The target in this study was the DUF4287 domain-containing protein from Actinomycetes, or possibly a single domain of it, and the binder was an antibody Fv. The structures and the binding outcomes alike were computed, by a structure prediction model that scored each interface; none was measured. HC and LC mark the binder's heavy and light variable domains, and residues are numbered sequentially along each chain.

Target sequence: MSQFRSVQTQQTHESLIDRLPKVTGHDLAHWLQRVEEGPGLLRFAERVNWLRDEHNLPHNYAAALVHEADLRRRAIKV

Starting design: VH: QVQLVESGGGVVQPGGSLRLSCAASGFTSSSYFMHWVRQVPGKGLEWVAIILIKSGRKYYADSVQGRFTISRDNSKKTLFLRMNSLRAEDTAVYYCAKGIGPRAYFAYWGQGTLVTVSS VL: DIQMTQSPSTLSASVGDRVTITCRASQGIRNYLAWYQQKPGKAPKLLIYKASSLQSGVPSRFSGSGSGTEFTLTITSLQPEDFATYYCQQNSDKFTFGQGTKVEIK

Folding the sequences together gives this model.
Amino acid sequence: MSQFRSVQTQQTHESLIDRLPKVTGHDLAHWLQRVEEGPGLLRFAERVNWLRDEHNLPHNYAAALVHEADLRRRAIKV
Amino acid sequence: QVQLVESGGGVVQPGGSLRLSCAASGFTSSSYFMHWVRQVPGKGLEWVAIILIKSGRKYYADSVQGRFTISRDNSKKTLFLRMNSLRAEDTAVYYCAKGIGPRAYFAYWGQGTLVTVSS
Amino acid sequence: DIQMTQSPSTLSASVGDRVTITCRASQGIRNYLAWYQQKPGKAPKLLIYKASSLQSGVPSRFSGSGSGTEFTLTITSLQPEDFATYYCQQNSDKFTFGQGTKVEIK
């Protein structure tokens, strides 16, 4: 059953965001502020690298955080 | 008291090379990102390069990518810009600049150093 | 690349006038916008950051507004020291400047 394998091998975006406070010791609002205060590099990989290098986030959490910030940016527009 | 002082400008022929320096004082060494910004005399401003303080990652404007290299010394008090394969359109006053924090709201500028590329 | 377009390119005004300068971004930059003043032979001076926040030491006659793609710098009562060139600059994706607006005496 490919559905079971897909569920087992994928962490949903929401699951990573929900675990972020426990893994990092800081809530989502804290991290979104850190993204806002970053150096103005919009490319996804550059923003992920900023969070990993400057704030020592694991890659999957840094990627989830940048994606969440992008989702909220699009929602504010509408 | 924050100070930025550029040096190393001068006259150079097309295809030549030059190295600019920026001495920075009055900053905490680990808190800020350093940039080069240039201005053609009597014209507008163009961002050139940034170096990230902790990681040392470097990013460039498309107009200089592959020709210019931003760097800093181990004391983190001197910023450099090595310029290779210089062109007439690189003629400008070169400023080093930094923001109050990581985002580039340039609150601090040097006085600039003139680079003239002409035959 | 995010292009920044200022208008007008040149503006003639008298002391005491209300002056408005517009800056437009080629795509949305939220509030990641700065305004600078530059006088001949000098480095730029930061006036406004985050589109509307006044930098320390800048007179309150300067104000910024806007978000997304359209931004405005306003000087509510122009003073003799305000004759200068003004630049907007985005920092949403790298860092690009507008072409400048020269404010000159009428």

In its modelled pose, the starting design sat on two helical stretches of the target and the loop between them, G38 to R43. On HC, F33 rested on the target's W50 and P102 on its G38 and W50. K54 lay against the target's E54, S55 against D53, and Y59 against L41 and E46, while R57 touched N49 and formed a salt bridge with D53. R103 hydrogen-bonded to the backbone of E36 and G38. On LC, R30 formed a salt bridge with the target's E36 but also lay close to the like-charged R73, and Y32 hydrogen-bonded to E36. LC D93 touched L42, K94 paired backbone to backbone with G40, and F95 lay against P39 and G40.

Trial 1 was F to R at position 33 of HC. Once the edit was made, the binder was predicted to grip the target more loosely than the best design so far, which was still the starting design. F33, in CDR-H1, had rested on the target's W50; R33 could not be placed with confidence. The likely reason is that a charged chain replaced an aromatic one beside an aromatic partner. The starting design was kept.

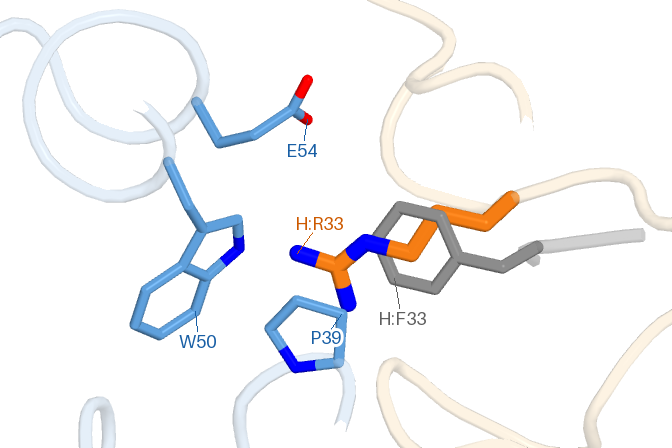
HC F33R beside the target's P39, W50 and E54, with the old side chain in gray, the new one in orange and the target's residues in blue. The close-ups each come from a single predicted structure, whose polar contacts are dashed; the text follows the consensus of the predictions, so the two can differ.

Trial 2 was S to D at position 92 of LC. For the binder carrying this edit, association with the target was predicted to be favored over the best design so far. S92, in CDR-L3, had made only slight contact with the target's G40 and L42, whereas D92 formed a salt bridge with R73. Its neighbor D93 also gained a hydrogen bond to the backbone of L42. Attraction between opposite charges probably contributed, though the new bond at D93 may have mattered too. D92 was carried forward.

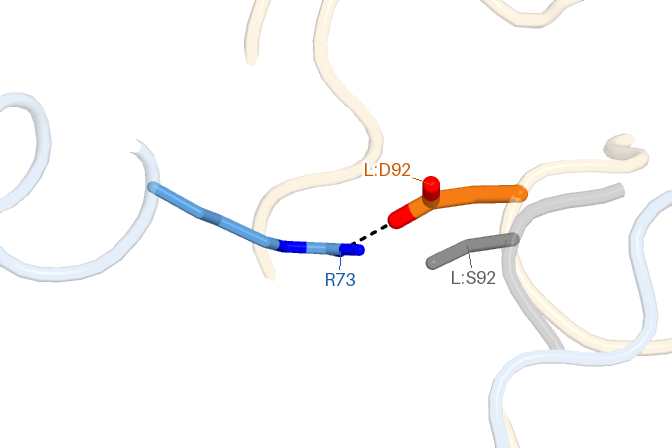
LC S92D beside the target's R73.

Trial 3 was D to W at position 93 of LC. The edit was a probable impairment, by prediction, relative to the best design so far. D93 had touched the target's L42 and bonded to its backbone; W93 lay against G40 and L41 instead, and the salt bridge between LC D92 and R73 disappeared. The large nonpolar ring apparently did not make up for the polar contacts lost. The edit was not kept.

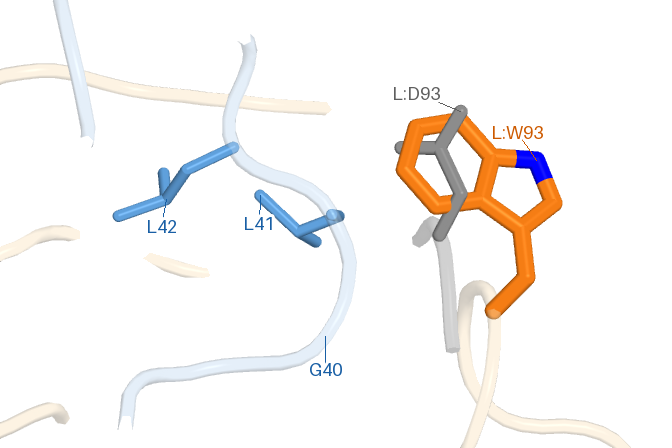
LC D93W beside the target's G40, L41 and L42.

Trial 4 joined A to P at position 104 of HC with F to Y at position 95 of LC. Incorporating the pair was predicted to boost affinity over the best design so far. A104, in CDR-H3, had no steady contact with the target, and P104 made a slight one with P39. F95 had lain against P39, G40 and L41; Y95 stayed on P39 and added a hydrogen bond to its backbone, while HC R103 lost its bond to the backbone of G38. Tyrosine's hydroxyl probably helped, but the pair alone could not divide the credit. Both edits were carried forward.

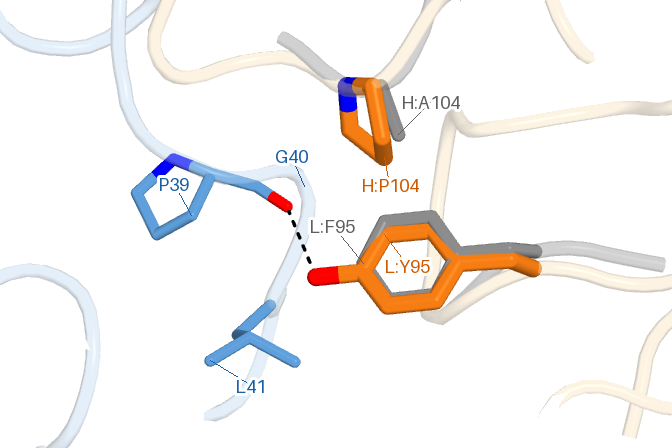
LC F95Y and HC A104P beside the target's P39, G40 and L41.

Trial 5 joined Y to T at position 59 with P to I at position 102, both on HC. In the presence of these edits, binding to the target appeared, in the computed result, far weaker than for the best design so far. Yet both new side chains kept their neighbors: T59 still touched the target's L41 and E46 and bonded to E46, and I102 lay against G38, P39 and W50. The losses came elsewhere in CDR-H2, where L52 left P39, K54 left E54 and S55 left D53. These losses fit the result, but neither edit can be singled out. The best design stood.

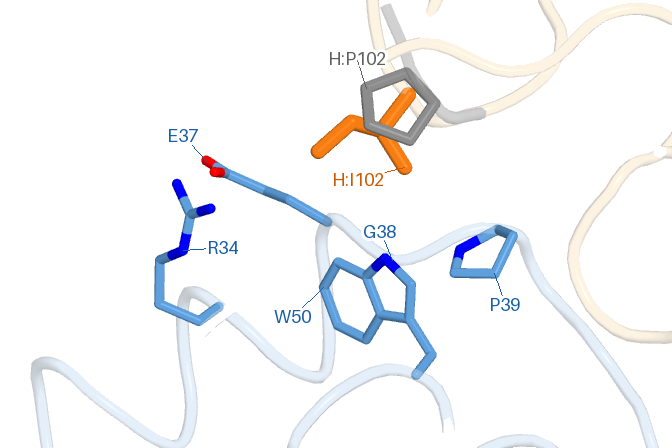
HC P102I beside the target's R34, E37, G38, P39 and W50.

Trial 6 joined K to L at position 54 with R to K at position 103, both on HC. Once these edits were made, the binder was predicted to grip the target much more loosely than the best design so far. K54 had lain against the target's E54, and R103 had bonded to the backbone of E36; neither replacement could be placed with confidence. Leucine cannot offer E54 a positive charge, which may explain part of the loss, but the two edits were not separated. Neither was kept.

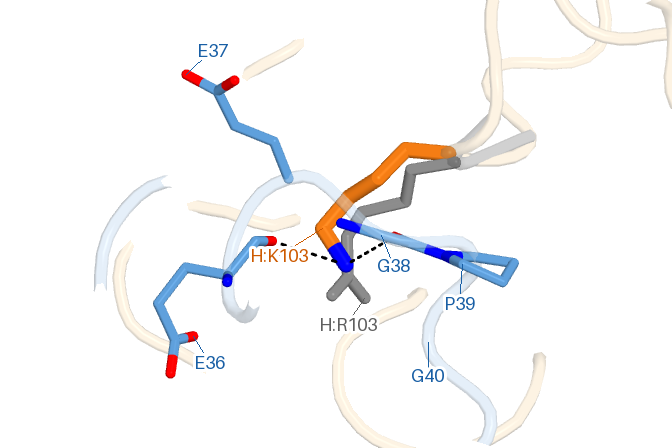
HC R103K beside the target's E36, E37, G38, P39 and G40.

Trial 7 joined D to S at position 93 with K to Y at position 94, both on LC. For the binder carrying them, association with the target was predicted to be favored over the best design so far. S93 gave up D93's bond to the backbone of L42 and kept only light contact with G40 and L42. Y94 retained the backbone pairing with G40 that K94 had made, while its side chain reached L41 and L42 and hydrogen-bonded to E46. HC R103 also regained its bond to the backbone of G38. A ring with a hydroxyl plausibly suits a site that is partly nonpolar and partly acidic, though the edits arrived together. Both were carried forward.

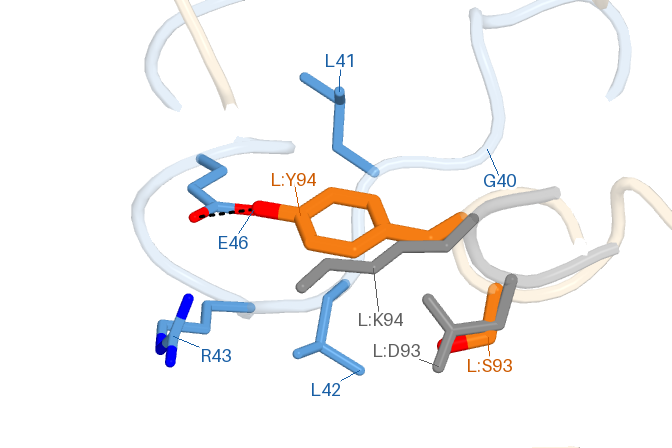
LC K94Y and D93S beside the target's G40, L41, L42, R43 and E46.

Trial 8 was P to Y at position 102 of HC. The edit was a probable wash, by prediction, against the best design so far. P102 had rested on the target's G38, P39 and W50. Y102 kept G38 and W50, left P39, and gained contact and a hydrogen bond with E54. The gain and the loss may have offset each other. The best design was unchanged.

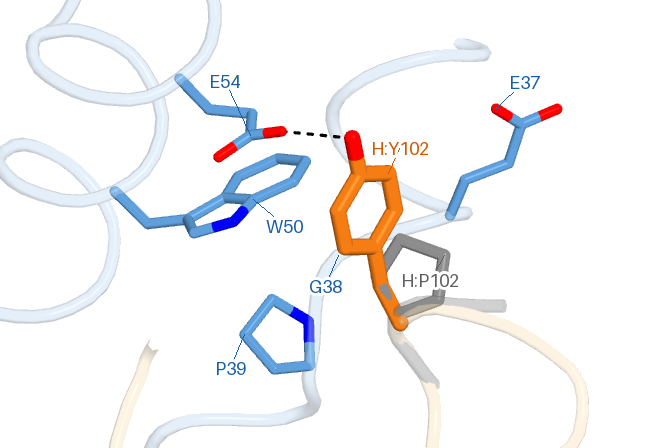
HC P102Y beside the target's E37, G38, P39, W50 and E54.

Trial 9 joined R to Q at position 103 of HC with Y to V at position 95 of LC. Incorporating them was predicted to reduce affinity relative to the best design so far. The binder shifted on the target. R103's bonds to the backbone of E36 and G38 vanished, leaving Q103 against G40, and Y95's bond to the backbone of P39 gave way to V95's slight contact with L41. HC F33 and L52 found new neighbors, but P102 left W50. Valine has no group to replace tyrosine's hydrogen bond, a probable part of the loss. Neither edit was kept.

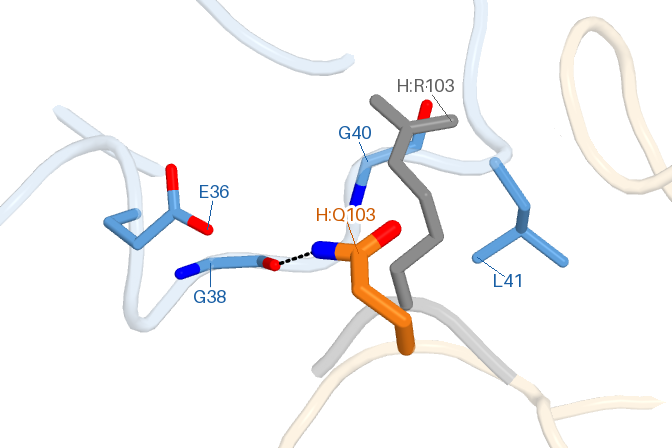
HC R103Q beside the target's E36, G38, G40 and L41, with the old binder laid onto the new pose.

Trial 10 joined Y to W at position 59 of HC with D to L at position 92 of LC. In the presence of these edits, binding to the target appeared, by prediction, weaker than for the best design so far. W59 touched the same L41 and E46 as Y59 had, while L92 lay against R73 without the salt bridge of D92. In CDR-H2, K54 lost its bond to the backbone of E54, S55 its contact with D53 and R57 its contact with N49. These losses fit the outcome, but the blame cannot be divided. The best design stood.

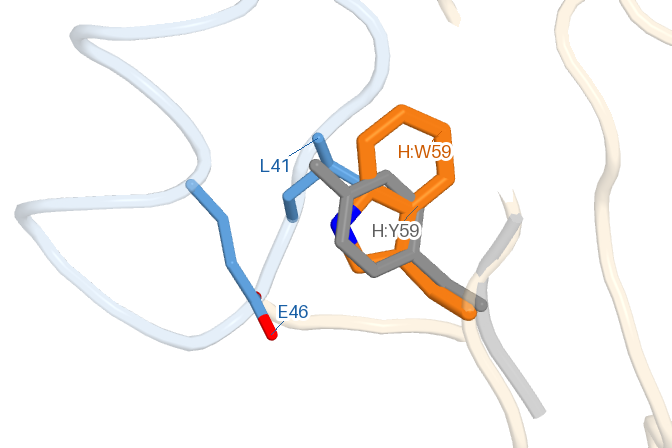
HC Y59W beside the target's L41 and E46.

Trial 11 was S to K at position 55 of HC. Once the edit was made, the binder was predicted to grip the target about as tightly as the best design so far. K55 lay against the target's D53, as S55 had, and formed no recorded salt bridge. Small contacts appeared nearby, including a bond from K54's backbone to E54. Without a firm charge pair, the added positive charge probably brought little. The edit was not kept.

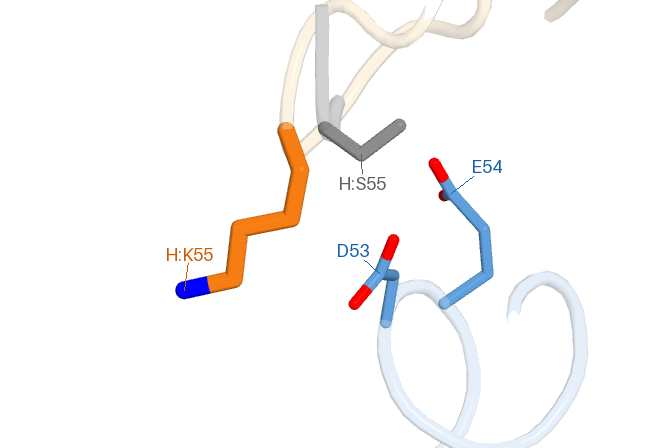
HC S55K beside the target's D53 and E54.

Trial 12 was Y to F at position 95 of LC. For the binder carrying it, association with the target was predicted to be strongly disfavored relative to the best design so far. F95 still rested on P39, and on G40 as well, but the hydrogen bond to the backbone of P39 was gone. Only a hydroxyl separates the two side chains, so its loss is the likely reason. Y95 stayed.

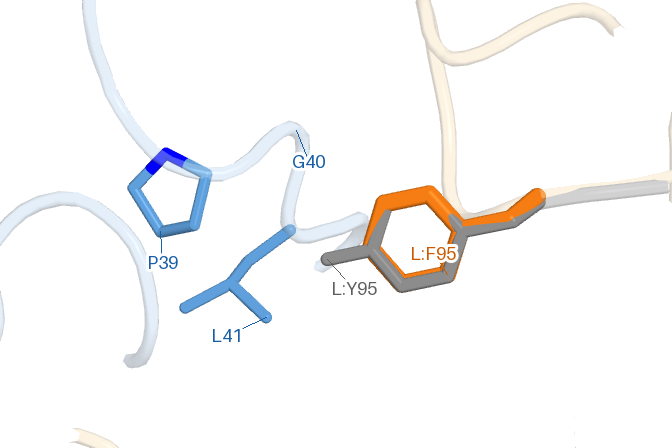
LC Y95F beside the target's P39, G40 and L41.

Trial 13 joined R to K at position 30 with Y to F at position 94, both on LC. The pair was a probable impairment, by prediction, against the best design so far. K30 kept the salt bridge with E36 and the contact with R73. F94 kept its backbone pairing with G40 and its place on L41 and L42, but lost the bond to E46; HC P104 also left P39. The missing hydroxyl at position 94 may have contributed, though R30K was not tested apart. Neither edit was kept.

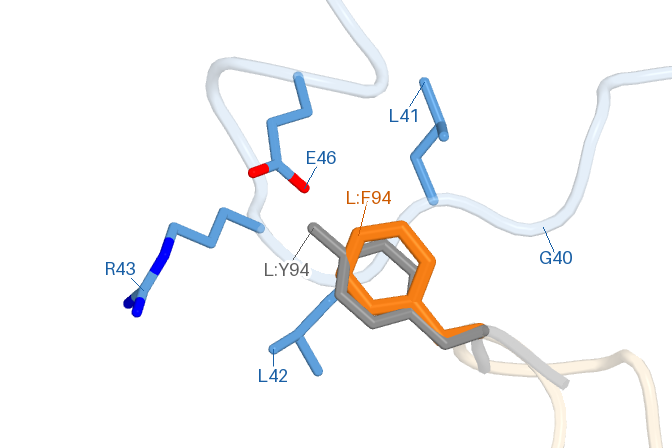
LC Y94F beside the target's G40, L41, L42, R43 and E46.

Trial 14 was D to S at position 92 of LC. Incorporating it was predicted not to alter affinity relative to the best design so far. The salt bridge with R73 was lost, and S92 only grazed G40. The contacts do not explain why this cost so little; the surroundings had changed since D92 was introduced, so its value may depend on its neighbors. D92 stayed.

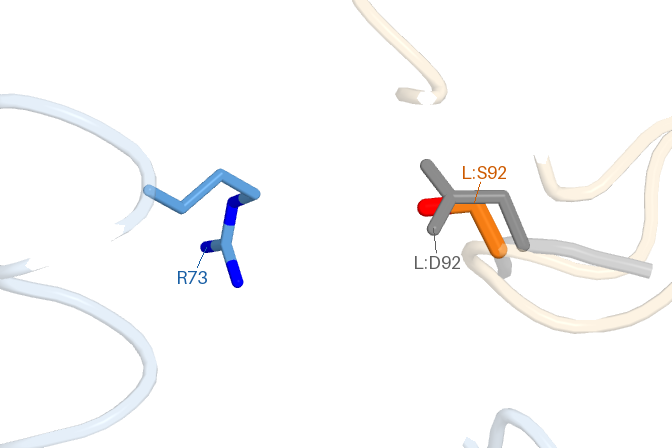
LC D92S beside the target's R73.

Trial 15 joined D to S at position 92 with Y to K at position 94, both on LC. In the presence of these edits, binding to the target appeared, by prediction, far weaker than for the best design so far. S92 again lost the salt bridge with R73. K94 kept the backbone pairing with G40 but lost Y94's contacts with L41 and L42 and its bond to E46. Since D92S alone had changed little, most of the loss probably came from replacing the aromatic ring at position 94. The best design stood.

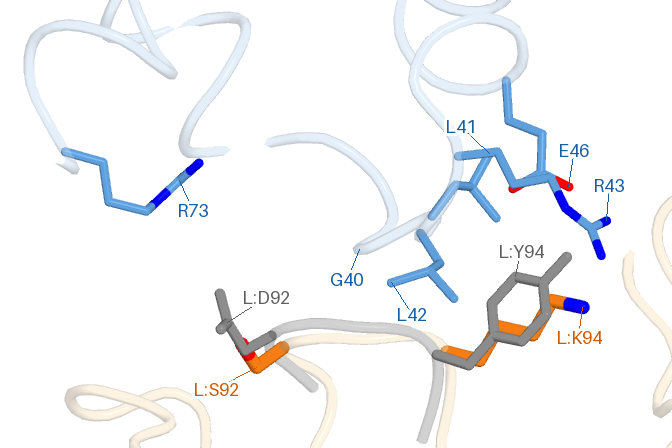
LC Y94K and D92S beside the target's G40, L41, L42, R43, E46 and R73.

Trial 16 joined Y to L at position 32 with D to W at position 92, both on LC. Once these edits were made, the binder was predicted to grip the target more loosely than the best design so far. Y32 had hydrogen-bonded to E36, which L32 met only slightly; W92 lay against R73 without a salt bridge. Leucine's side chain cannot hydrogen-bond to E36, a plausible part of the loss, but the edits were not separated. Neither was kept.

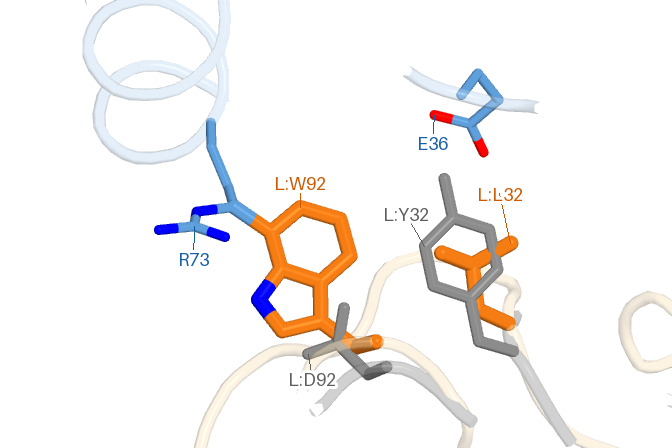
LC D92W and Y32L beside the target's E36 and R73.

Trial 17 was L to T at position 52 of HC. For the binder carrying it, association with the target was predicted to be on par with the best design so far. L52 had made only slight contact with L41 and W50, and T52 had no steady contact at all. S55 gained a hydrogen bond to D53, while K54 lost its bond to the backbone of E54. L52 probably had little to lose. The edit was not kept.

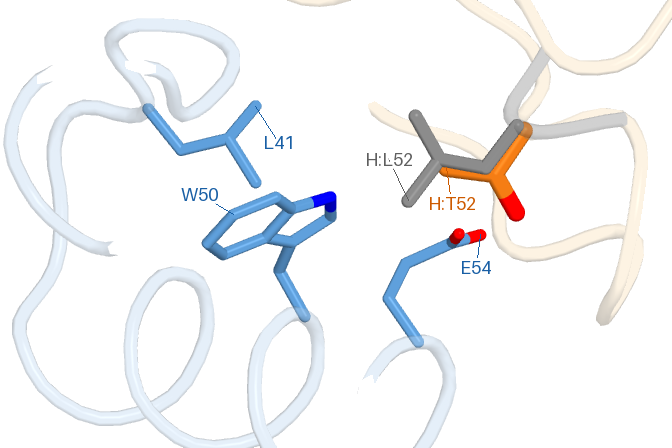
HC L52T beside the target's L41, W50 and E54.

The overall best was therefore the design reached in trial 7, with A104P on HC and S92D, D93S, K94Y and F95Y on LC. It was predicted to bind far better than the starting design, although its modelled interface carried only moderate confidence.

Final design: VH: QVQLVESGGGVVQPGGSLRLSCAASGFTSSSYFMHWVRQVPGKGLEWVAIILIKSGRKYYADSVQGRFTISRDNSKKTLFLRMNSLRAEDTAVYYCAKGIGPRPYFAYWGQGTLVTVSS VL: DIQMTQSPSTLSASVGDRVTITCRASQGIRNYLAWYQQKPGKAPKLLIYKASSLQSGVPSRFSGSGSGTEFTLTITSLQPEDFATYYCQQNDSYYTFGQGTKVEIK

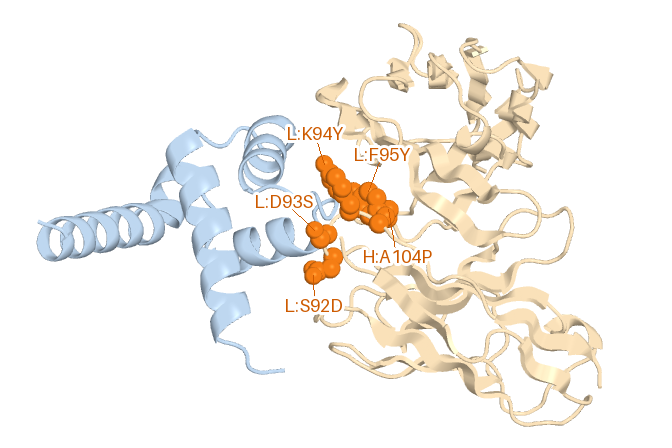
The whole final complex, with the target in pale blue, the binder in pale orange and the side chains that differ from the start as orange spheres.

For this target, the predictions favor a binder that covers the G38 to L42 loop with side chains both aromatic and polar. The clearest case is LC position 95, where tyrosine rests on P39 and bonds to its backbone; removing the hydroxyl alone was predicted to be very costly. At LC position 94, tyrosine is also favored, spanning L41, L42 and E46. Lysine there looked poor, and phenylalanine is doubtful, having been tried only alongside another edit.

Around the loop, the favored HC side chains are an aromatic at position 33, facing W50, and probably arginine at 103, reaching the backbone of E36 and G38. Lysine at 54, near E54, and tyrosine at 59, on L41 and E46, also look worth keeping, but their replacements were tested only in pairs. The same doubt covers LC R30 and Y32, which both meet E36. HC R57, paired with D53, was never varied.

Other positions appear more tolerant. HC 102 accepted proline or tyrosine, and 52 and 55 accepted their single edits with little predicted change. At LC position 92, aspartate helped early, yet serine later served about as well, so a salt bridge with R73 should not be counted on by itself. What the predictions advise against is an arginine facing W50, a tryptophan at LC position 93, and the loss of tyrosine's hydroxyl where it meets P39.